# Designing a minibinder for a DNA repair methyltransferase

A tryptophan, with its broad aromatic ring, marks the binding site on the target, methylated-DNA--protein-cysteine methyltransferase. All structures and binding outcomes here are computed predictions, not experimental measurements.

Target sequence: MSEAAQQFYAVIQGIPEGRLCSYGDIARLAGLPGQARRVGKLLSQTPSDTKLPWFRVINAQGKISFPIGSDGYQRQLDALIQEGSADVSGKIYWRQRRWP

Starting binder, 86 residues: MGGGKEIAEEPVTTKTGKELTLDLFLKEKKNELQVLIEDDDGVLDIFDFNLKTGKMSHIPKEEFAADAAQLSRVVLEAFKRWKASQ

Predicted complex (target, then binder):
Amino acid sequence: MSEAAQQFYAVIQGIPEGRLCSYGDIARLAGLPGQARRVGKLLSQTPSDTKLPWFRVINAQGKISFPIGSDGYQRQLDALIQEGSADVSGKIYWRQRRWP
Amino acid sequence: MGGGKEIAEEPVTTKTGKELTLDLFLKEKKNELQVLIEDDDGVLDIFDFNLKTGKMSHIPKEEFAADAAQLSRVVLEAFKRWKASQ
Repeated sequence: MSEAAQQFYAVIQGIPEGRLCSYGDIARLAGLPGQARRVGKLLSQTPSDTKLPWFRVINAQGKISFPIGSDGYQRQLDALIQEGSADVSGKIYWRQRRWP
Repeated sequence: MGGGKEIAEEPVTTKTGKELTLDLFLKEKKNELQVLIEDDDGVLDIFDFNLKTGKMSHIPKEEFAADAAQLSRVVLEAFKRWKASQ
């Protein structure tokens, strides 16, 4: 695992419950501004049974990246609802919960 | 989020001139790819691509729906190139 991947994982693990980051936020917090695509690649390679709070990472527009109707969308939305970061209508409280 | 193997990274320009990157991840236990649509700010959208049908499993968000045929063609061609190199 590369040094950058370790830094990205550490930042993601550190997102508090009920808070959100964009892919770009993770890259900046890791000291690697401009490398947001590497965060996306890392998460796509991360096993689905991970304990990492991947669901706290959303796109820069404040939206879940998975398409509506997909398993990935519903899994992420359900986790965000459980933490109070989204509601059942699919509204994500991006401005209120963006971390830090 | 998927546990896949990266097999290709493809630049694509949409019909409206938007420049994107497609990142393709092969799912080991399925005949599917997870495809990330990205710009400089990271992942914009994700879709699954069925290798048996040659089609997306779910339509991307509305802003990419008009490009679905182009994106599918780019994905299938990239997969074929990767497979030929194995």

Each variant is built on and compared with the template, the best design so far.

## 1. E38R+G42N+E63R

Q: Gain, loss or no change from E38R+G42N+E63R?

A: A large predicted loss, with no reliable placement of the binder. Its strand residue E38 lay against target R37, so arginine there may bring charge repulsion. The loop changes, at the fringe of the interface, could also contribute.

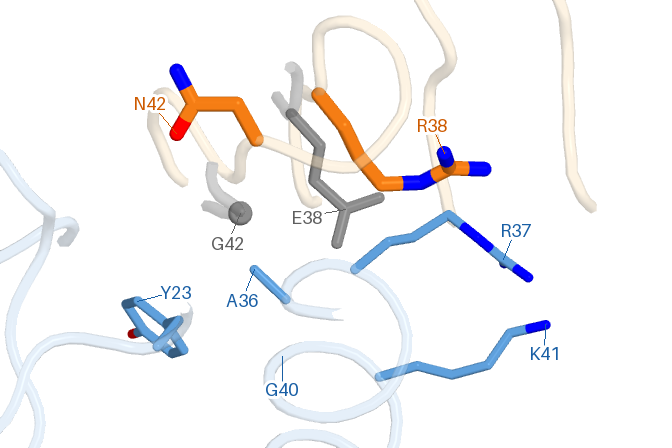
E38R and G42N with target Y23, A36 and R37; old side chains are gray, new ones orange and target residues blue. Dashes in these pictures mark polar contacts in a single prediction; only those that persist from model to model count as bonds in the text.

## 2. M1Y

Q: True or false: M1Y strengthens predicted binding.

A: True, modelled binding improves. At the binder's N-terminus, tyrosine keeps methionine's backbone hydrogen bonds and its contacts with target L43, W54 and F66. It also touches target S44 and hydrogen-bonds to Y23, suggesting that a ring with a polar tip suits this hydrophobic pocket. M1Y joins the template.

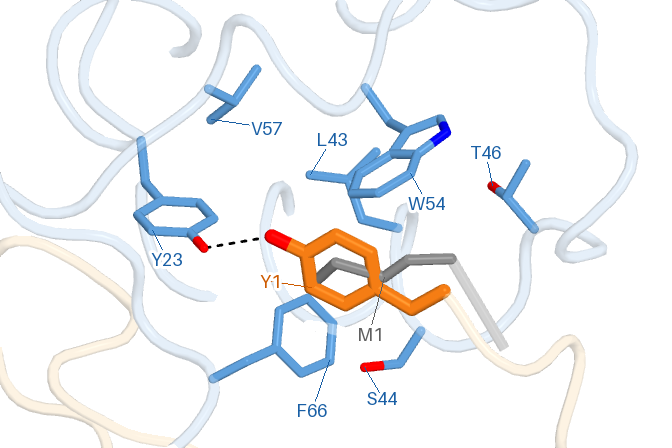
M1Y with target Y23, L43, W54 and F66.

## 3. Y1H+G2L+F25D

Q: Could Y1H+G2L+F25D weaken the interaction?

A: Yes, severe weakening is predicted, and no convincing complex forms. Histidine is smaller and more polar than the pocket tyrosine, leucine restricts the binder's flexible tail, and aspartate replaces a ring that covered target K41, S44 and Q45. Any could be responsible.

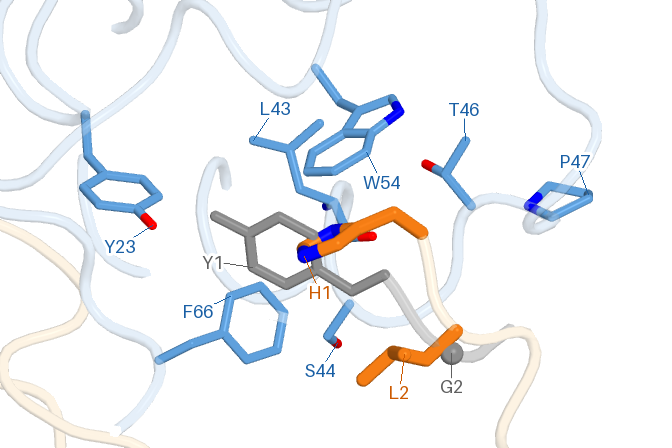
Y1H and G2L with target L43, T46 and W54.

## 4. Y1M+D23A+V43A

Q: Would Y1M+D23A+V43A be expected to bind less well than the template?

A: Yes, far less well in the model. Binder position 1 loses its hydrogen bond to target Y23, and D23A removes a salt bridge to target K41. Binder A43 still touches target Y23, so the lost polar links are plausible causes, though neither is isolated here.

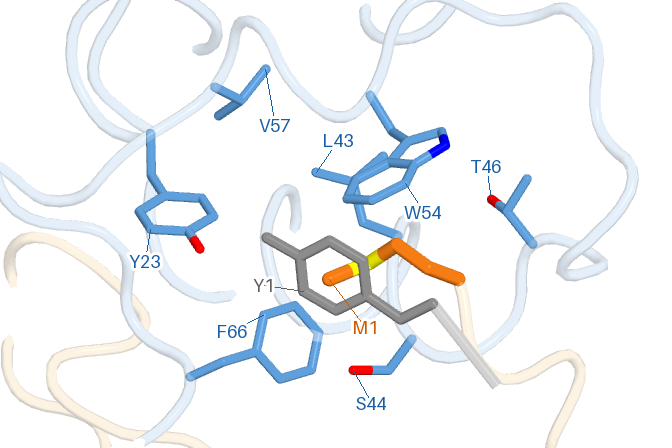
Y1M with target Y23, L43, W54 and F66.

## 5. V43L

Q: Frankly, is V43L bad news?

A: Yes, predicted binding suffers greatly. This loop residue still meets target Y23 and now reaches S65, while binder T21 loses its hydrogen bond to target R37. The larger leucine may crowd the spot and shift the binder.

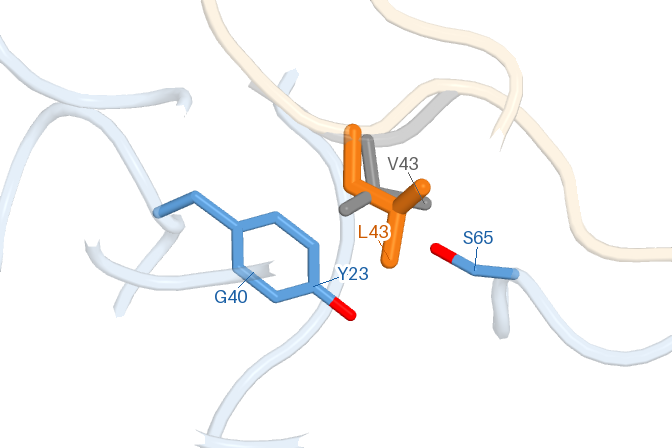
V43L with target Y23, G40 and S65.

## 6. F25L+V43P+E62S

Q: Does F25L+V43P+E62S show enhanced predicted affinity over the template?

A: Yes, computed affinity is enhanced. Compact P43 rests against target Y23 and now G40, and its backbone hydrogen-bonds to target S65. Binder L25 keeps target S44 and Q45 but releases K41, while position 62 makes no lasting contact. Proline may shape the loop favorably, but the credit belongs to the set. All three join the template.

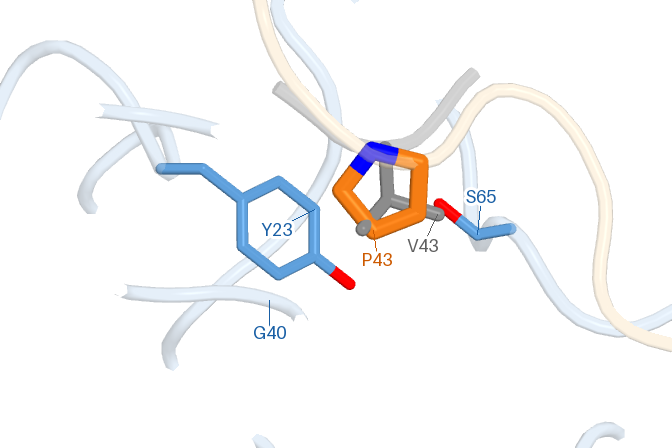
V43P with target Y23, G40 and S65.

## 7. E38D

Q: Gain, loss or no change from E38D?

A: Essentially no change is predicted. The shorter acid still lies against target R37, so exact length seems unimportant here. The template keeps E38.

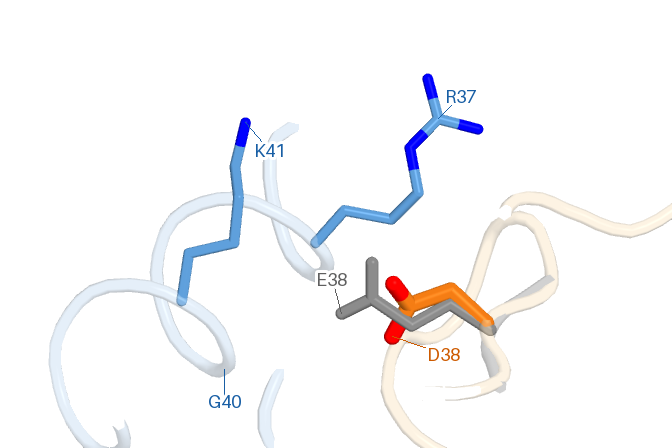
E38D with target R37, G40 and K41.

## 8. L36F+D39H+D40I

Q: True or false: L36F+D39H+D40I strengthens predicted binding.

A: False; modelled binding gets much weaker. Binder strand position 36 loses touch with target G40, D40I removes a loop salt bridge to target R37, and H39 finds no stable partner. Binder Y1 also loses backbone bonds to target L43 and T46, suggesting a disturbance that spreads along the interface.

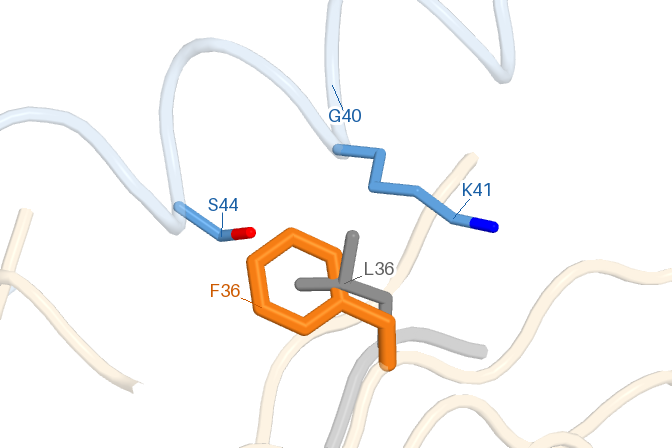
L36F with target G40, K41 and S44.

## 9. D23L

Q: Could D23L weaken the interaction?

A: Unlikely; predicted binding stays similar. In this template, the strand aspartate only grazes target K41, so there seems little to lose. Leucine leans on that lysine without evident benefit, and the template keeps D23.

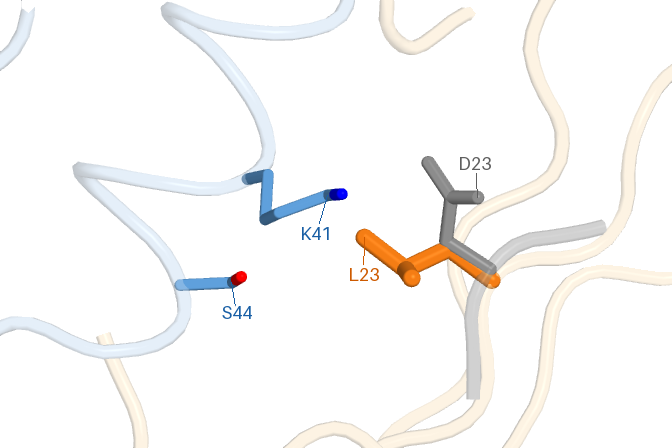
D23L with target K41 and S44.

## 10. G3Y+D40T+P43Y

Q: Would G3Y+D40T+P43Y be expected to bind less well than the template?

A: Yes, far less well by prediction, with no dependable bound arrangement. Binder G3 made backbone bonds to target S44 and T46, D40 paired with target R37, and P43 nestled against target Y23 and G40. Bulky tyrosines may obstruct these close approaches, while threonine removes a charge.

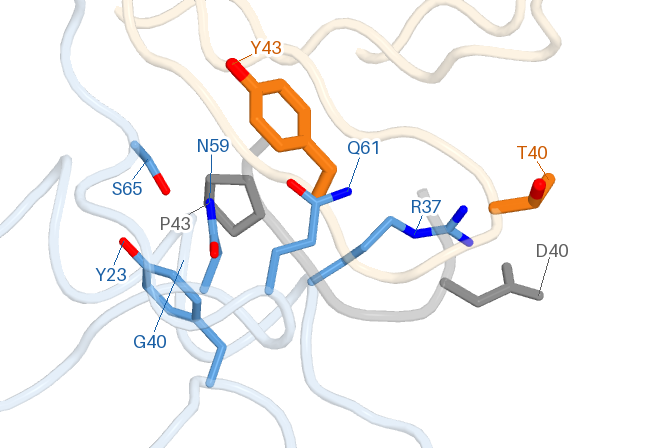
P43Y and D40T, laid onto the earlier design's pose, with target Y23, R37, G40 and S65.

## 11. K18R+S57A+A66D

Q: Put plainly, is K18R+S57A+A66D bad news?

A: No, good news: predicted binding rises. Binder A57 only brushes target P67, and positions 18 and 66 have no consistent contact before or after. Binder H58 gains a hydrogen bond to the backbone of target G69, but direct contacts hardly explain the improvement. All three join the template.

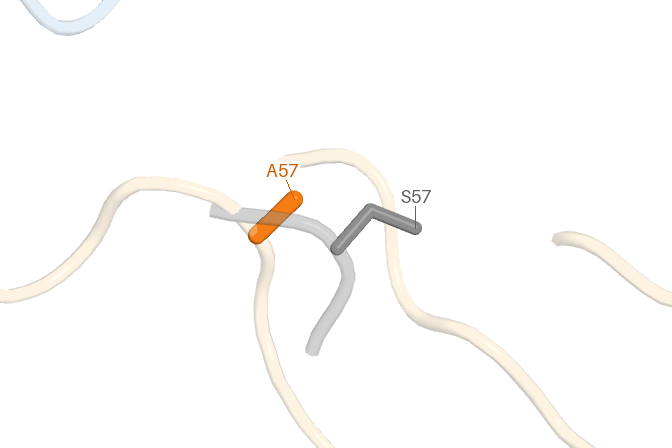
S57A, with no target residue near enough to draw.

## 12. E9D

Q: Does E9D show enhanced predicted affinity over the template?

A: No, computed affinity is diminished. This strand position loses its salt bridge to target K41, and binder H58 loses its bond to target G69. Aspartate, one carbon shorter, may pair with the lysine less readily in this setting.

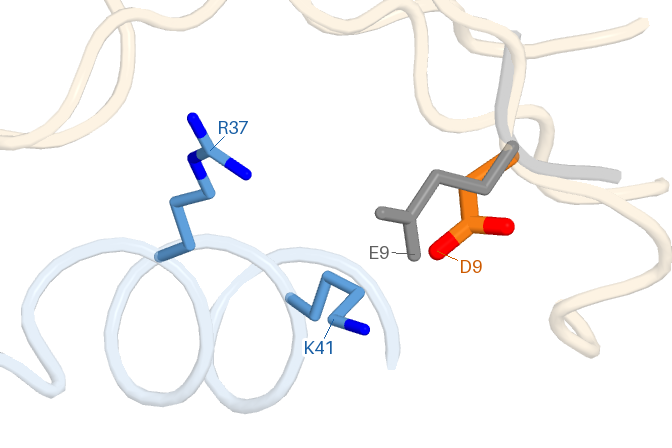
E9D with target R37 and K41.

## 13. E9Y+L36P+I46S

Q: Gain, loss or no change from E9Y+L36P+I46S?

A: A large predicted loss, leaving the binder's placement uncertain. E9Y removes an acid that paired with target K41, L36P puts a strand-disrupting proline opposite target G40, and I46S strips hydrophobic bulk from beside target F66. Both fold and interface may suffer.

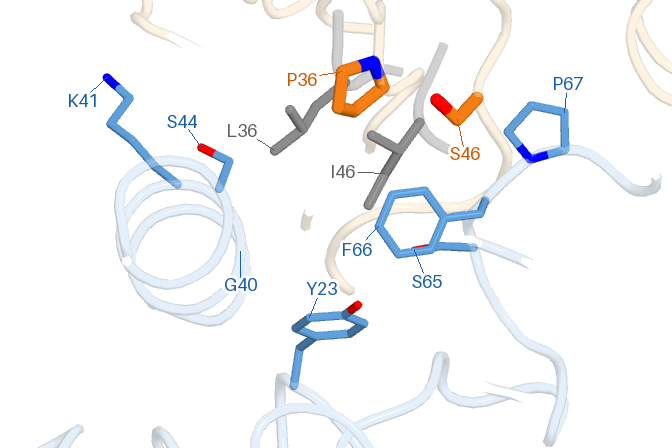
I46S and L36P with target G40, S65 and F66.

## 14. I46M

Q: True or false: I46M strengthens predicted binding.

A: False; modelled binding weakens. Methionine keeps the backbone bond to target S65 and the contacts with S65 and F66, but binder L36 and F47 lose touch with target G40 and P67, respectively. Branched isoleucine may brace this strand better than flexible methionine.

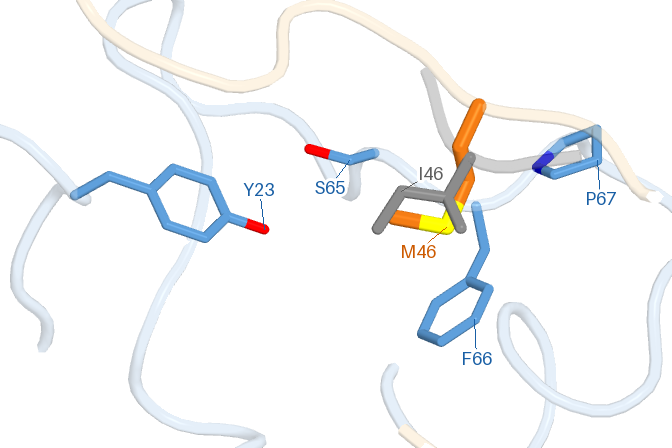
I46M with target S65, F66 and P67.

## 15. Y1M+E9N+I59L

Q: Could Y1M+E9N+I59L weaken the interaction?

A: Yes, a steep decline is predicted, and the complex cannot be placed reliably. The binder gives up the tyrosine that bonded to target Y23 and a charge that paired with K41. These probably matter more than I59L, at a loop position that had no persistent contact.

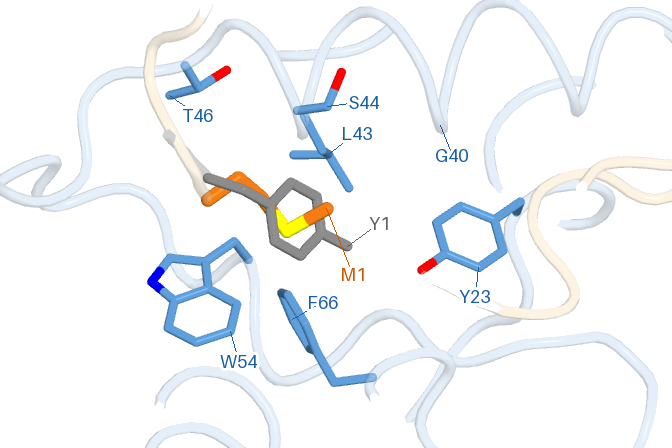
Y1M with target Y23, L43, W54 and F66.

## 16. E9D+P43I+H58F

Q: Would E9D+P43I+H58F be expected to bind less well than the template?

A: Yes, much less well in the model. Binder I43 lacks proline's backbone bond to target S65, and F58 keeps target P67 but loses G69 and S70. Here binder D9 does form salt bridges with target R37 and K41, so the loop changes look the likelier causes.

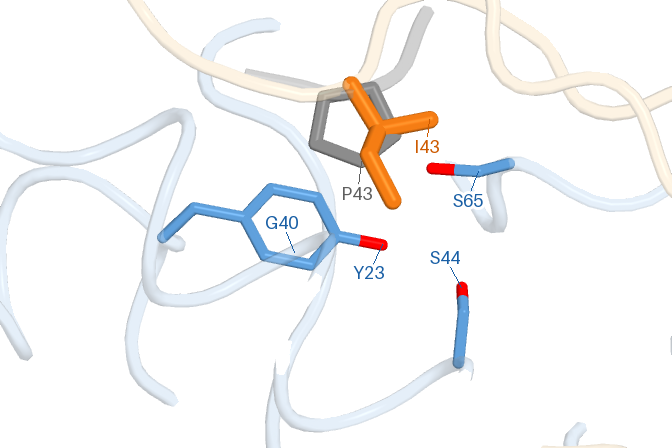
P43I with target Y23, G40 and S65.

## 17. Y1V+P43T+D45K

Q: Honestly, is Y1V+P43T+D45K bad news?

A: Yes, predicted binding falls sharply. Binder V1 still touches target W54 but misses Y23 and F66, apparently underfilling the pocket. Binder T43 trades target Y23, G40 and S65 for N59, while strand position 45 stays peripheral. The individual effects cannot be separated.

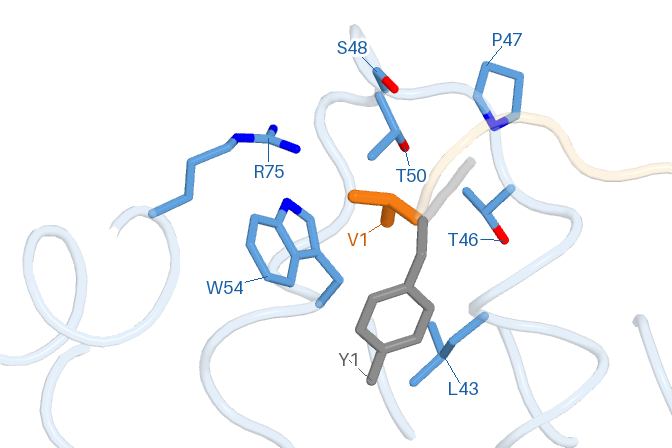
Y1V with target L43, T46, S48 and W54.

## What this target wants

The best design carries M1Y+K18R+F25L+V43P+S57A+E62S+A66D. It is predicted to bind far better than the start, with a confidently modelled interface.

Final sequence: YGGGKEIAEEPVTTKTGRELTLDLLLKEKKNELQVLIEDDDGPLDIFDFNLKTGKMAHIPKSEFADDAAQLSRVVLEAFKRWKASQ

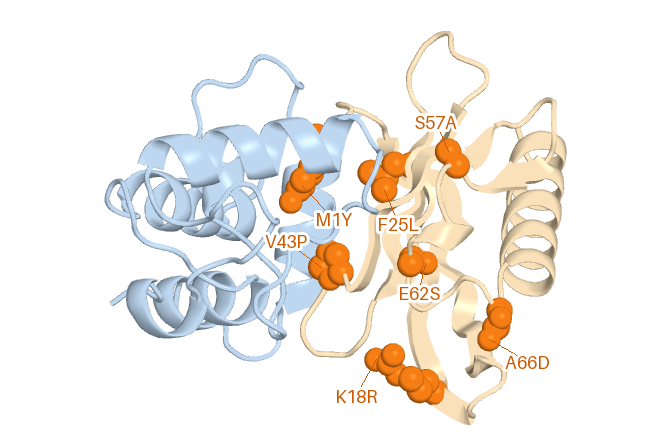
The final complex, with the target pale blue, the binder pale orange and side chains that differ from the start as orange spheres.

The predictions favor tyrosine at binder position 1, sitting among target L43, W54 and F66 and hydrogen-bonding to Y23, with binder G3 bonding to the target backbone nearby. They also favor glutamate at 9 for target K41, a compact residue such as proline at 43, and branched isoleucine at 46 against target S65 and F66.

Leucines at binder positions 25 and 36 and histidine at 58 also carry the modelled interface, though their support comes only from combined changes. Position 38 accepts either acid beside target R37, and position 23 tolerates leucine.

The predictions argue against added bulk at binder position 43, a shorter acid at 9 and methionine at 46. More tentatively, they discourage small residues at 1, proline or a large ring at 36, and positive charge facing target R37.